The binder covers a patch of a DUF3795 domain-containing protein made of loops and short stretches of helix. Arginines and lysines lie among prolines, glycines and small polar residues, offering positive charge, nonpolar surface and exposed backbone. All structures and binding effects described here come from computation rather than measurement.

Target sequence: MANEGSRFQKEYPCIALCGLECYACPRYHTSGSSRCPGCAGKDFAEKHPSCGIISCAFKHGKPESCGLCPEIDTCSRISRLKAVTKDLPGYPSYQTRINNLSKIKENGFEAFLDTCLRKESLLKTLLGKYNDGRKKAFYCRAVQLLPLTDLENLLDENSKKRYKSVEDAALAVSNSLKELANKLGIEVC

Starting binder, a 64-residue minibinder: MTKTELVKKVAKQLGIDGFKADLIRGLRKFQFIVANNEELVGNEIVADKIIEAADEVIKEIKAQ

The binder's second helix lies against target Pro26, Arg27, Lys47 and Tyr91. The following loop and the start of the third helix meet the target segment from Asn131 to Lys136, and that helix continues past target Thr30 and Ser34.

## Candidate 1: R28E

Against the starting design, R28E likely loses on predicted binding. In the second helix, binder Arg28 rests against target Lys47 and hydrogen-bonds to the backbone of Glu46 and Lys47, despite the like charge of target Arg27 nearby. The variant cannot be placed reliably. Glutamate would remove the repulsion, but it cannot donate those hydrogen bonds, which may matter more.

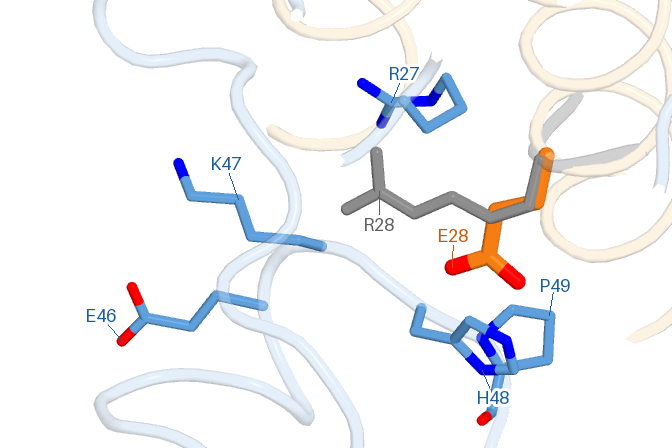
R28E laid onto the earlier pose, with the old side chain gray, the new one orange and target residues, including Arg27, Glu46 and Lys47, blue. Throughout, dashed lines are the polar contacts of just the one model drawn; some don't hold up in repeat predictions, and the text doesn't count them.

## Candidate 2: E38F

With E38F, predicted binding suffers. Binder loop residue Glu38 lies against target Arg134 and Lys136 and hydrogen-bonds to the backbone of Lys135 and Lys136. No dependable pose emerges with phenylalanine, whose bulky, nonpolar ring may fit poorly beside this charged segment.

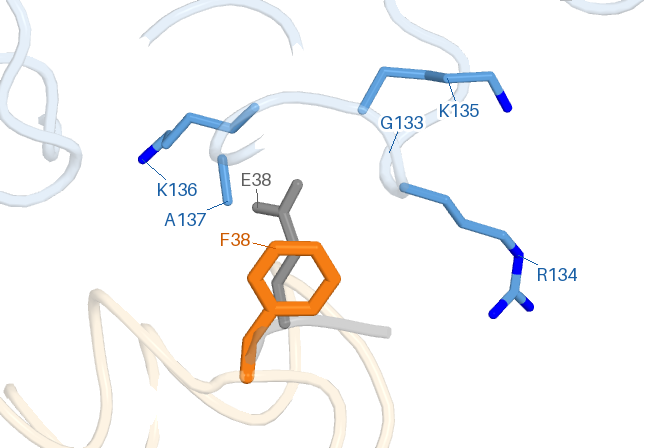
E38F beside target Arg134, Lys135 and Lys136.

## Candidate 3: A35L+G42W+E44Y

Evaluated together, A35L+G42W+E44Y hurt computed binding. Binder Ala35 sits against target Pro26 and Arg27, the backbone of binder Gly42 hydrogen-bonds to target Arg134, and binder Glu44 bonds to target Asn131 and Gly133. Each substitution adds bulk, so crowding is plausible, but the variant's placement is uncertain and no single change can be blamed.

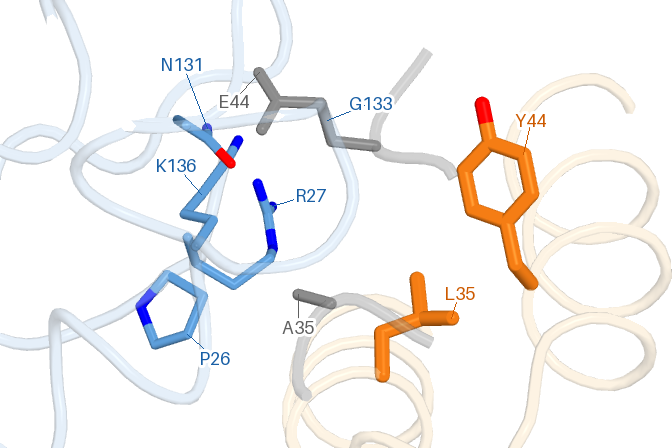
E44Y and A35L laid onto the earlier pose, near target Pro26, Arg27, Asn131 and Gly133.

## Candidate 4: N43W

In the computational screen, N43W is predicted to weaken binding. Binder Asn43 leans on target Arg134 from the loop before the third helix. Tryptophan can stack on arginine, but no trustworthy pose supports that here, and the ring may be too large for this loop.

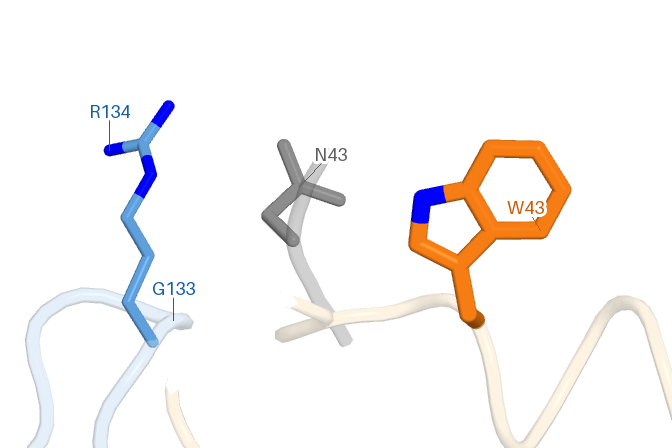
N43W laid onto the earlier pose, beside target Gly133 and Arg134.

## Candidate 5: N36G

Modelled binding under N36G is improved. In the second helix, binder Asn36 contacts target Pro26 and hydrogen-bonds to the backbone of target Gly90, whereas glycine only grazes target Gly90 and Ala137. Lost contacts do not explain a gain, though removing the side chain may let the helix settle more comfortably. This becomes the best design so far.

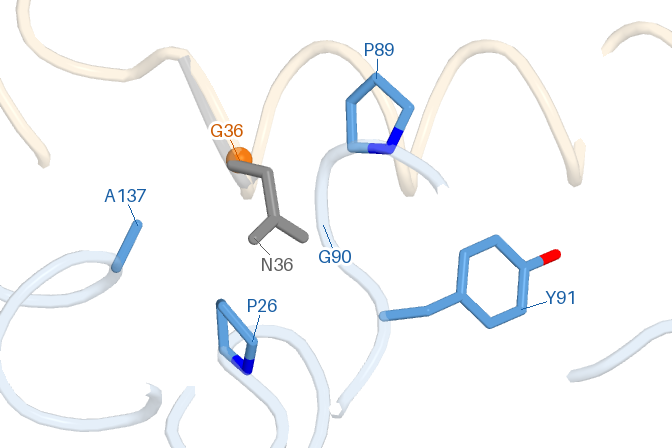
N36G near target Pro26, Gly90 and Ala137.

## Candidate 6: F32D+G36I+E38N

The binder bearing F32D+G36I+E38N is expected to engage the target far less tightly than the best design so far. In that design, binder Phe32 nestles among target Cys25, Arg27, His48 and Tyr91. Aspartate replaces its ring with a charge, isoleucine restores bulk at position 36, and asparagine removes a negative charge beside target Arg134 and Lys136. Any of these could contribute, and the variant has no reliable pose.

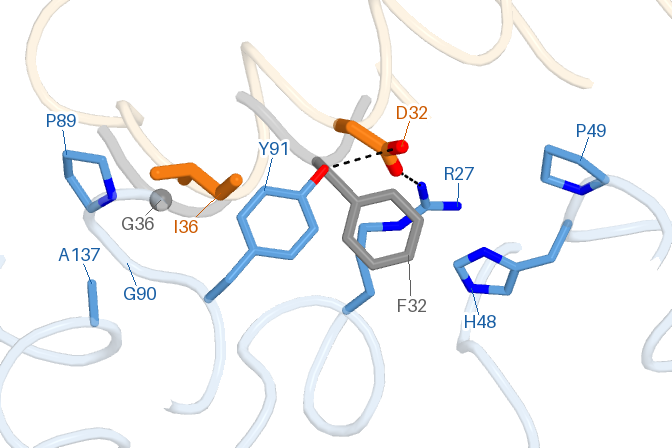
F32D and G36I among target Arg27, His48, Gly90 and Tyr91.

## Candidate 7: D17K+E38A+I45T

Against the best design so far, D17K+E38A+I45T likely wins on predicted binding. Binder positions 17, in a loop, and 45, in the third helix, make no lasting target contact before or after. Ala38 gives up the glutamate's contacts with target Arg134 and Lys136, while binder Asn43 and Glu44 settle against Arg134, and Glu44 gains a hydrogen bond to its backbone. The loop may seat better, though no one substitution can take the credit. All three are carried forward with N36G.

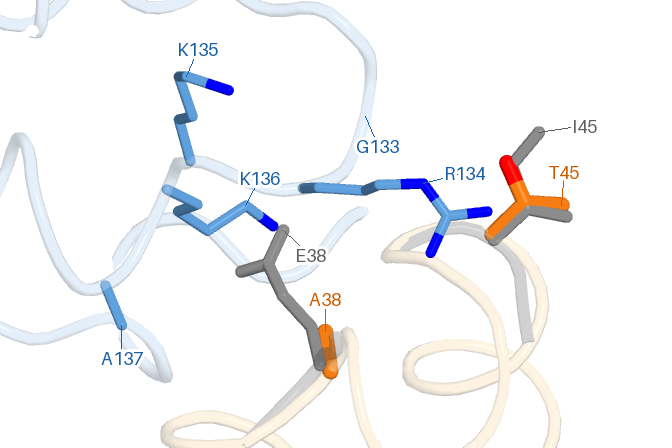
E38A and I45T with the target segment from Gly133 to Ala137.

## Candidate 8: D55T

With D55T, predicted binding is essentially unaffected. Binder Asp55, in the third helix, touches and hydrogen-bonds to target Ser34. Threonine keeps the hydrogen bond, suggesting that a neutral polar group serves about as well as a charged one. The design retains Asp55.

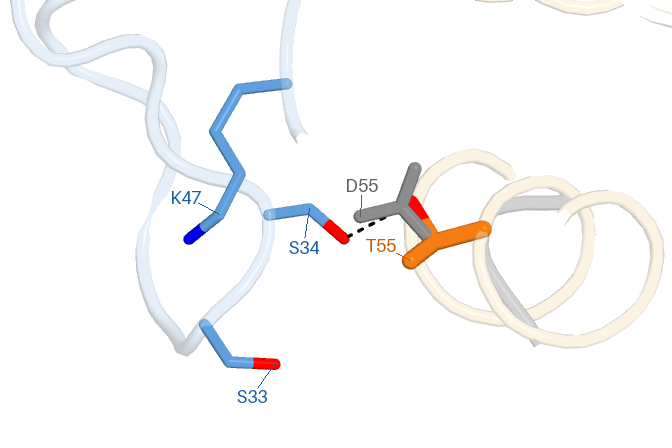
D55T near target Ser33, Ser34 and Lys47.

## Candidate 9: E52K

On evaluation, E52K hurts computed binding severely. Binder Glu52, in the third helix, only brushes target Ser33 and Ser34, and the variant has no dependable placement, so contacts do not explain the loss. One possibility is that reversing the charge is costly near a surface rich in arginine and lysine.

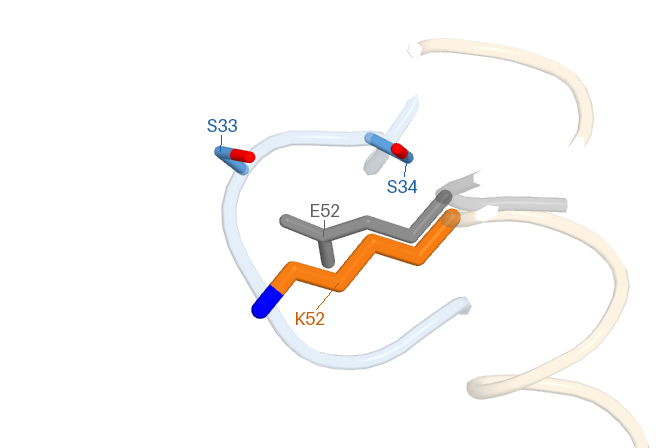
E52K laid onto the earlier pose, beside target Ser33 and Ser34.

## Candidate 10: E44Q

The screen predicts that E44Q greatly weakens binding. At the start of the third helix, binder Glu44 now hydrogen-bonds to target Asn131 and the backbone of Arg134, Lys135 and Lys136, while its own backbone pairs with target Gly133. Glutamine is nearly the same size, yet yields no reliable pose. The likely reason is that a charged carboxylate accepts bonds from a run of backbone NH groups better than a neutral amide does.

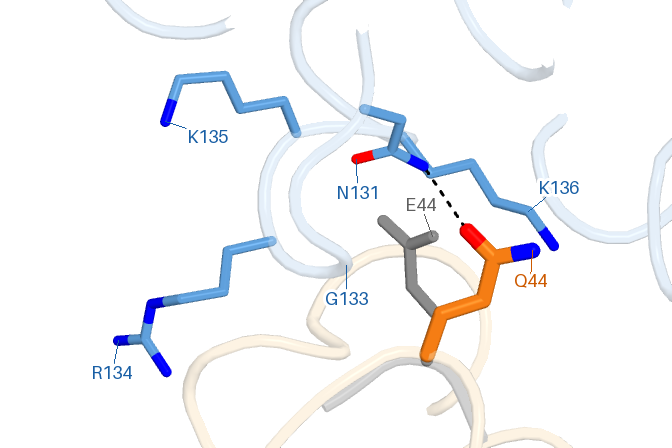
E44Q with target Asn131 and the segment from Gly133 to Lys136.

## Candidate 11: E39Q

Modelled binding under E39Q is greatly impaired. Binder loop residue Glu39 only skims target Arg134, whereas glutamine lies against target Pro26. Elsewhere, binder Gln31 loses target Arg27, binder Phe32 trades target Cys25 and Arg27 for Pro49 and Leu88, and binder Arg28 gains packing against target Glu46. The negative charge may help orient the binder despite making little direct contact.

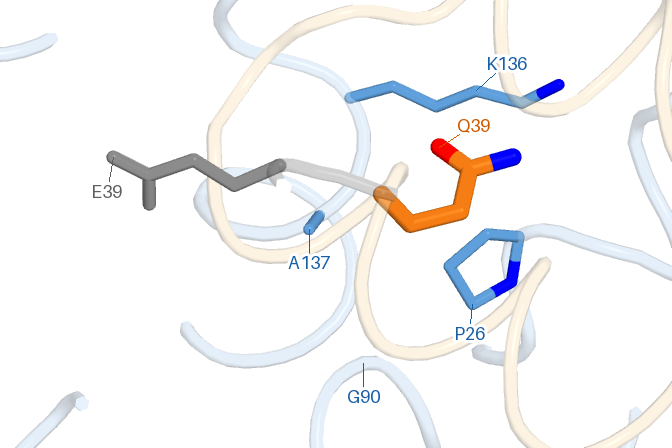
E39Q with the old binder laid onto the new pose, near target Pro26, Gly90 and Lys136.

## Candidate 12: G42D+E44S+I51V

The binder bearing G42D+E44S+I51V is expected to hold the target far less tightly than the best design so far. Its placement is uncertain, and the effects cannot be separated. Serine is probably too short to reproduce the hydrogen bonds of binder Glu44. Aspartate may strain the loop where binder Gly42 bonds to target Arg134, and valine shortens binder Ile51, which rests on target Arg27 and Thr30.

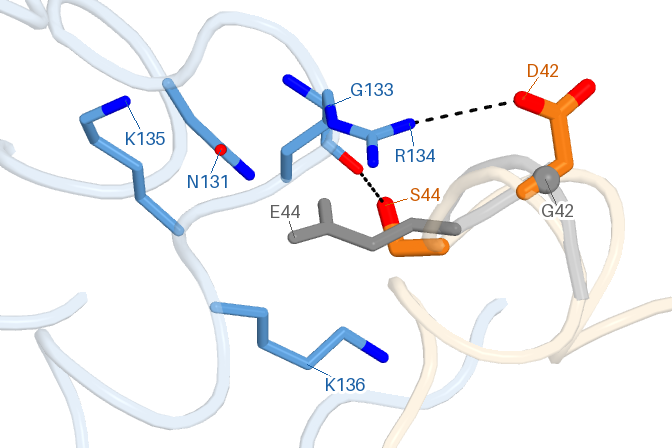
E44S and G42D near target Asn131, Gly133, Arg134 and Lys136.

## Candidate 13: L23N

Against the best design so far, L23N likely wins on predicted binding by a wide margin. Neither leucine nor asparagine at this binder loop position keeps contact with the target. Nearby, however, binder Arg25 gains contact with target Pro49 and a hydrogen bond to the backbone of Ser50, and binder Phe32 reaches target Cys36. In exchange, binder Asn43 and Ile51 lose their packing against target Arg134 and Arg27, respectively, and binder Asp48 loses its bond to the backbone of target Ser31.

Asparagine suits turns and may reshape the loop leading into the second helix, an indirect effect that the contacts cannot confirm. L23N is carried forward.

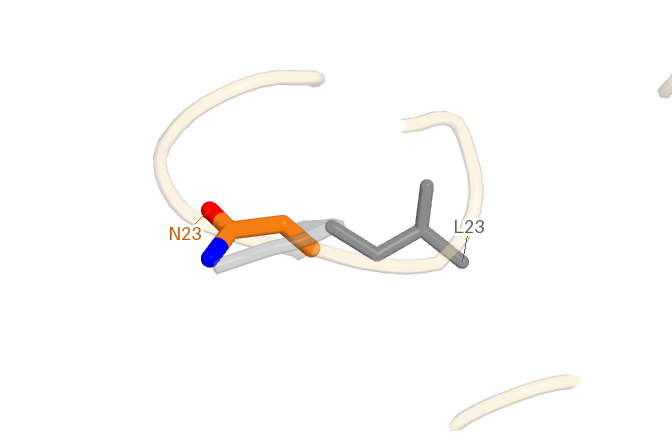
L23N, with no target residue close enough to be drawn.

## Candidate 14: F32W

With F32W, predicted binding is about the same. Tryptophan keeps the contacts of binder Phe32 and adds target Gly90, while binder Asp48 and Ile51 regain contacts around target Arg27, Thr30 and Ser31. However, binder Arg25 loses its hold on target Pro49 and Ser50. The gains and losses may cancel, and Phe32 stays.

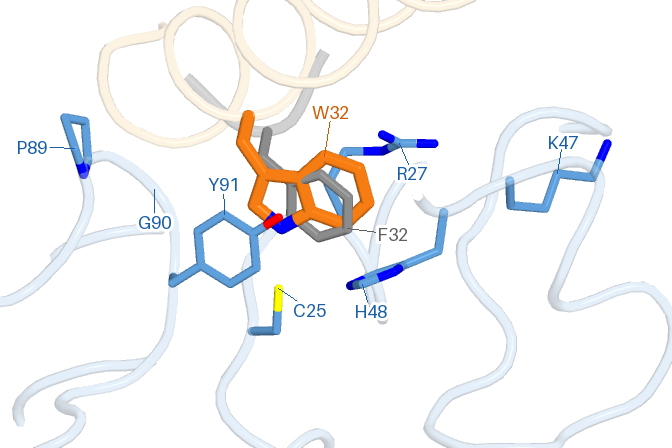
F32W among target Cys25, Arg27, His48, Gly90 and Tyr91.

## Candidate 15: E44Y

Evaluated alone, E44Y hurts computed binding severely. Tyrosine removes the binder carboxylate that engages the target backbone from Arg134 to Lys136, and no credible pose results. Since the similarly sized glutamine also fares badly in place of Glu44, losing the carboxylate is a likelier explanation than bulk alone.

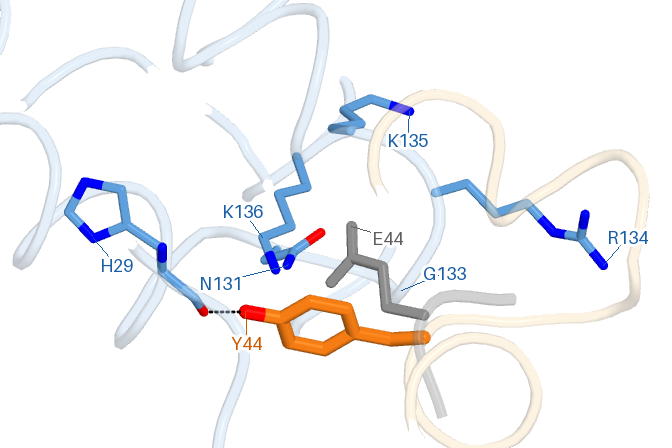
E44Y near target His29, Asn131, Arg134 and Lys136.

## What the target asks of a binder

The best design overall is candidate 13, which carries D17K+L23N+N36G+E38A+I45T. It has a confidently modelled interface and is predicted to bind far better than the starting design.

Final sequence: MTKTELVKKVAKQLGIKGFKADNIRGLRKFQFIVAGNAELVGNETVADKIIEAADEVIKEIKAQ

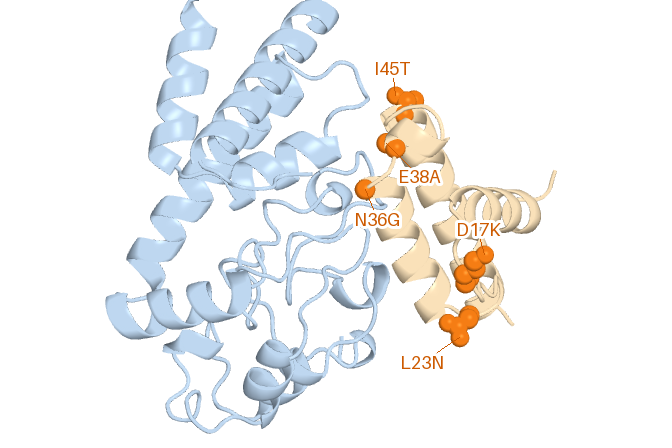
The whole final complex, with the target pale blue, the binder pale orange and side chains that differ from the start as orange spheres.

The predictions favor glutamate at binder position 44, where it can engage target Asn131 and the backbone from Arg134 to Lys136, with binder Gly42 adding a backbone bond alongside. On the second helix, they favor arginines at 25 and 28 to bond with the target stretch from Glu46 to Ser50, and an aromatic ring at 32, either phenylalanine or tryptophan. Binder Gln31, Ile33 and Ala35 complete the packing around target Pro26, Arg27 and Pro89, and either aspartate or threonine at 55 can bond to target Ser34.

Around this core, the predictions favor glycine at binder position 36 and asparagine at 23, and accept alanine at 38 in the combination tested. They disfavor large aromatic rings at 38 and 43, a negative charge at 28, and every tested replacement of Glu39, Glu44 or Glu52. Positions 23, 39 and 52 show that a binder residue with little or no target contact can still have a large effect on predicted binding.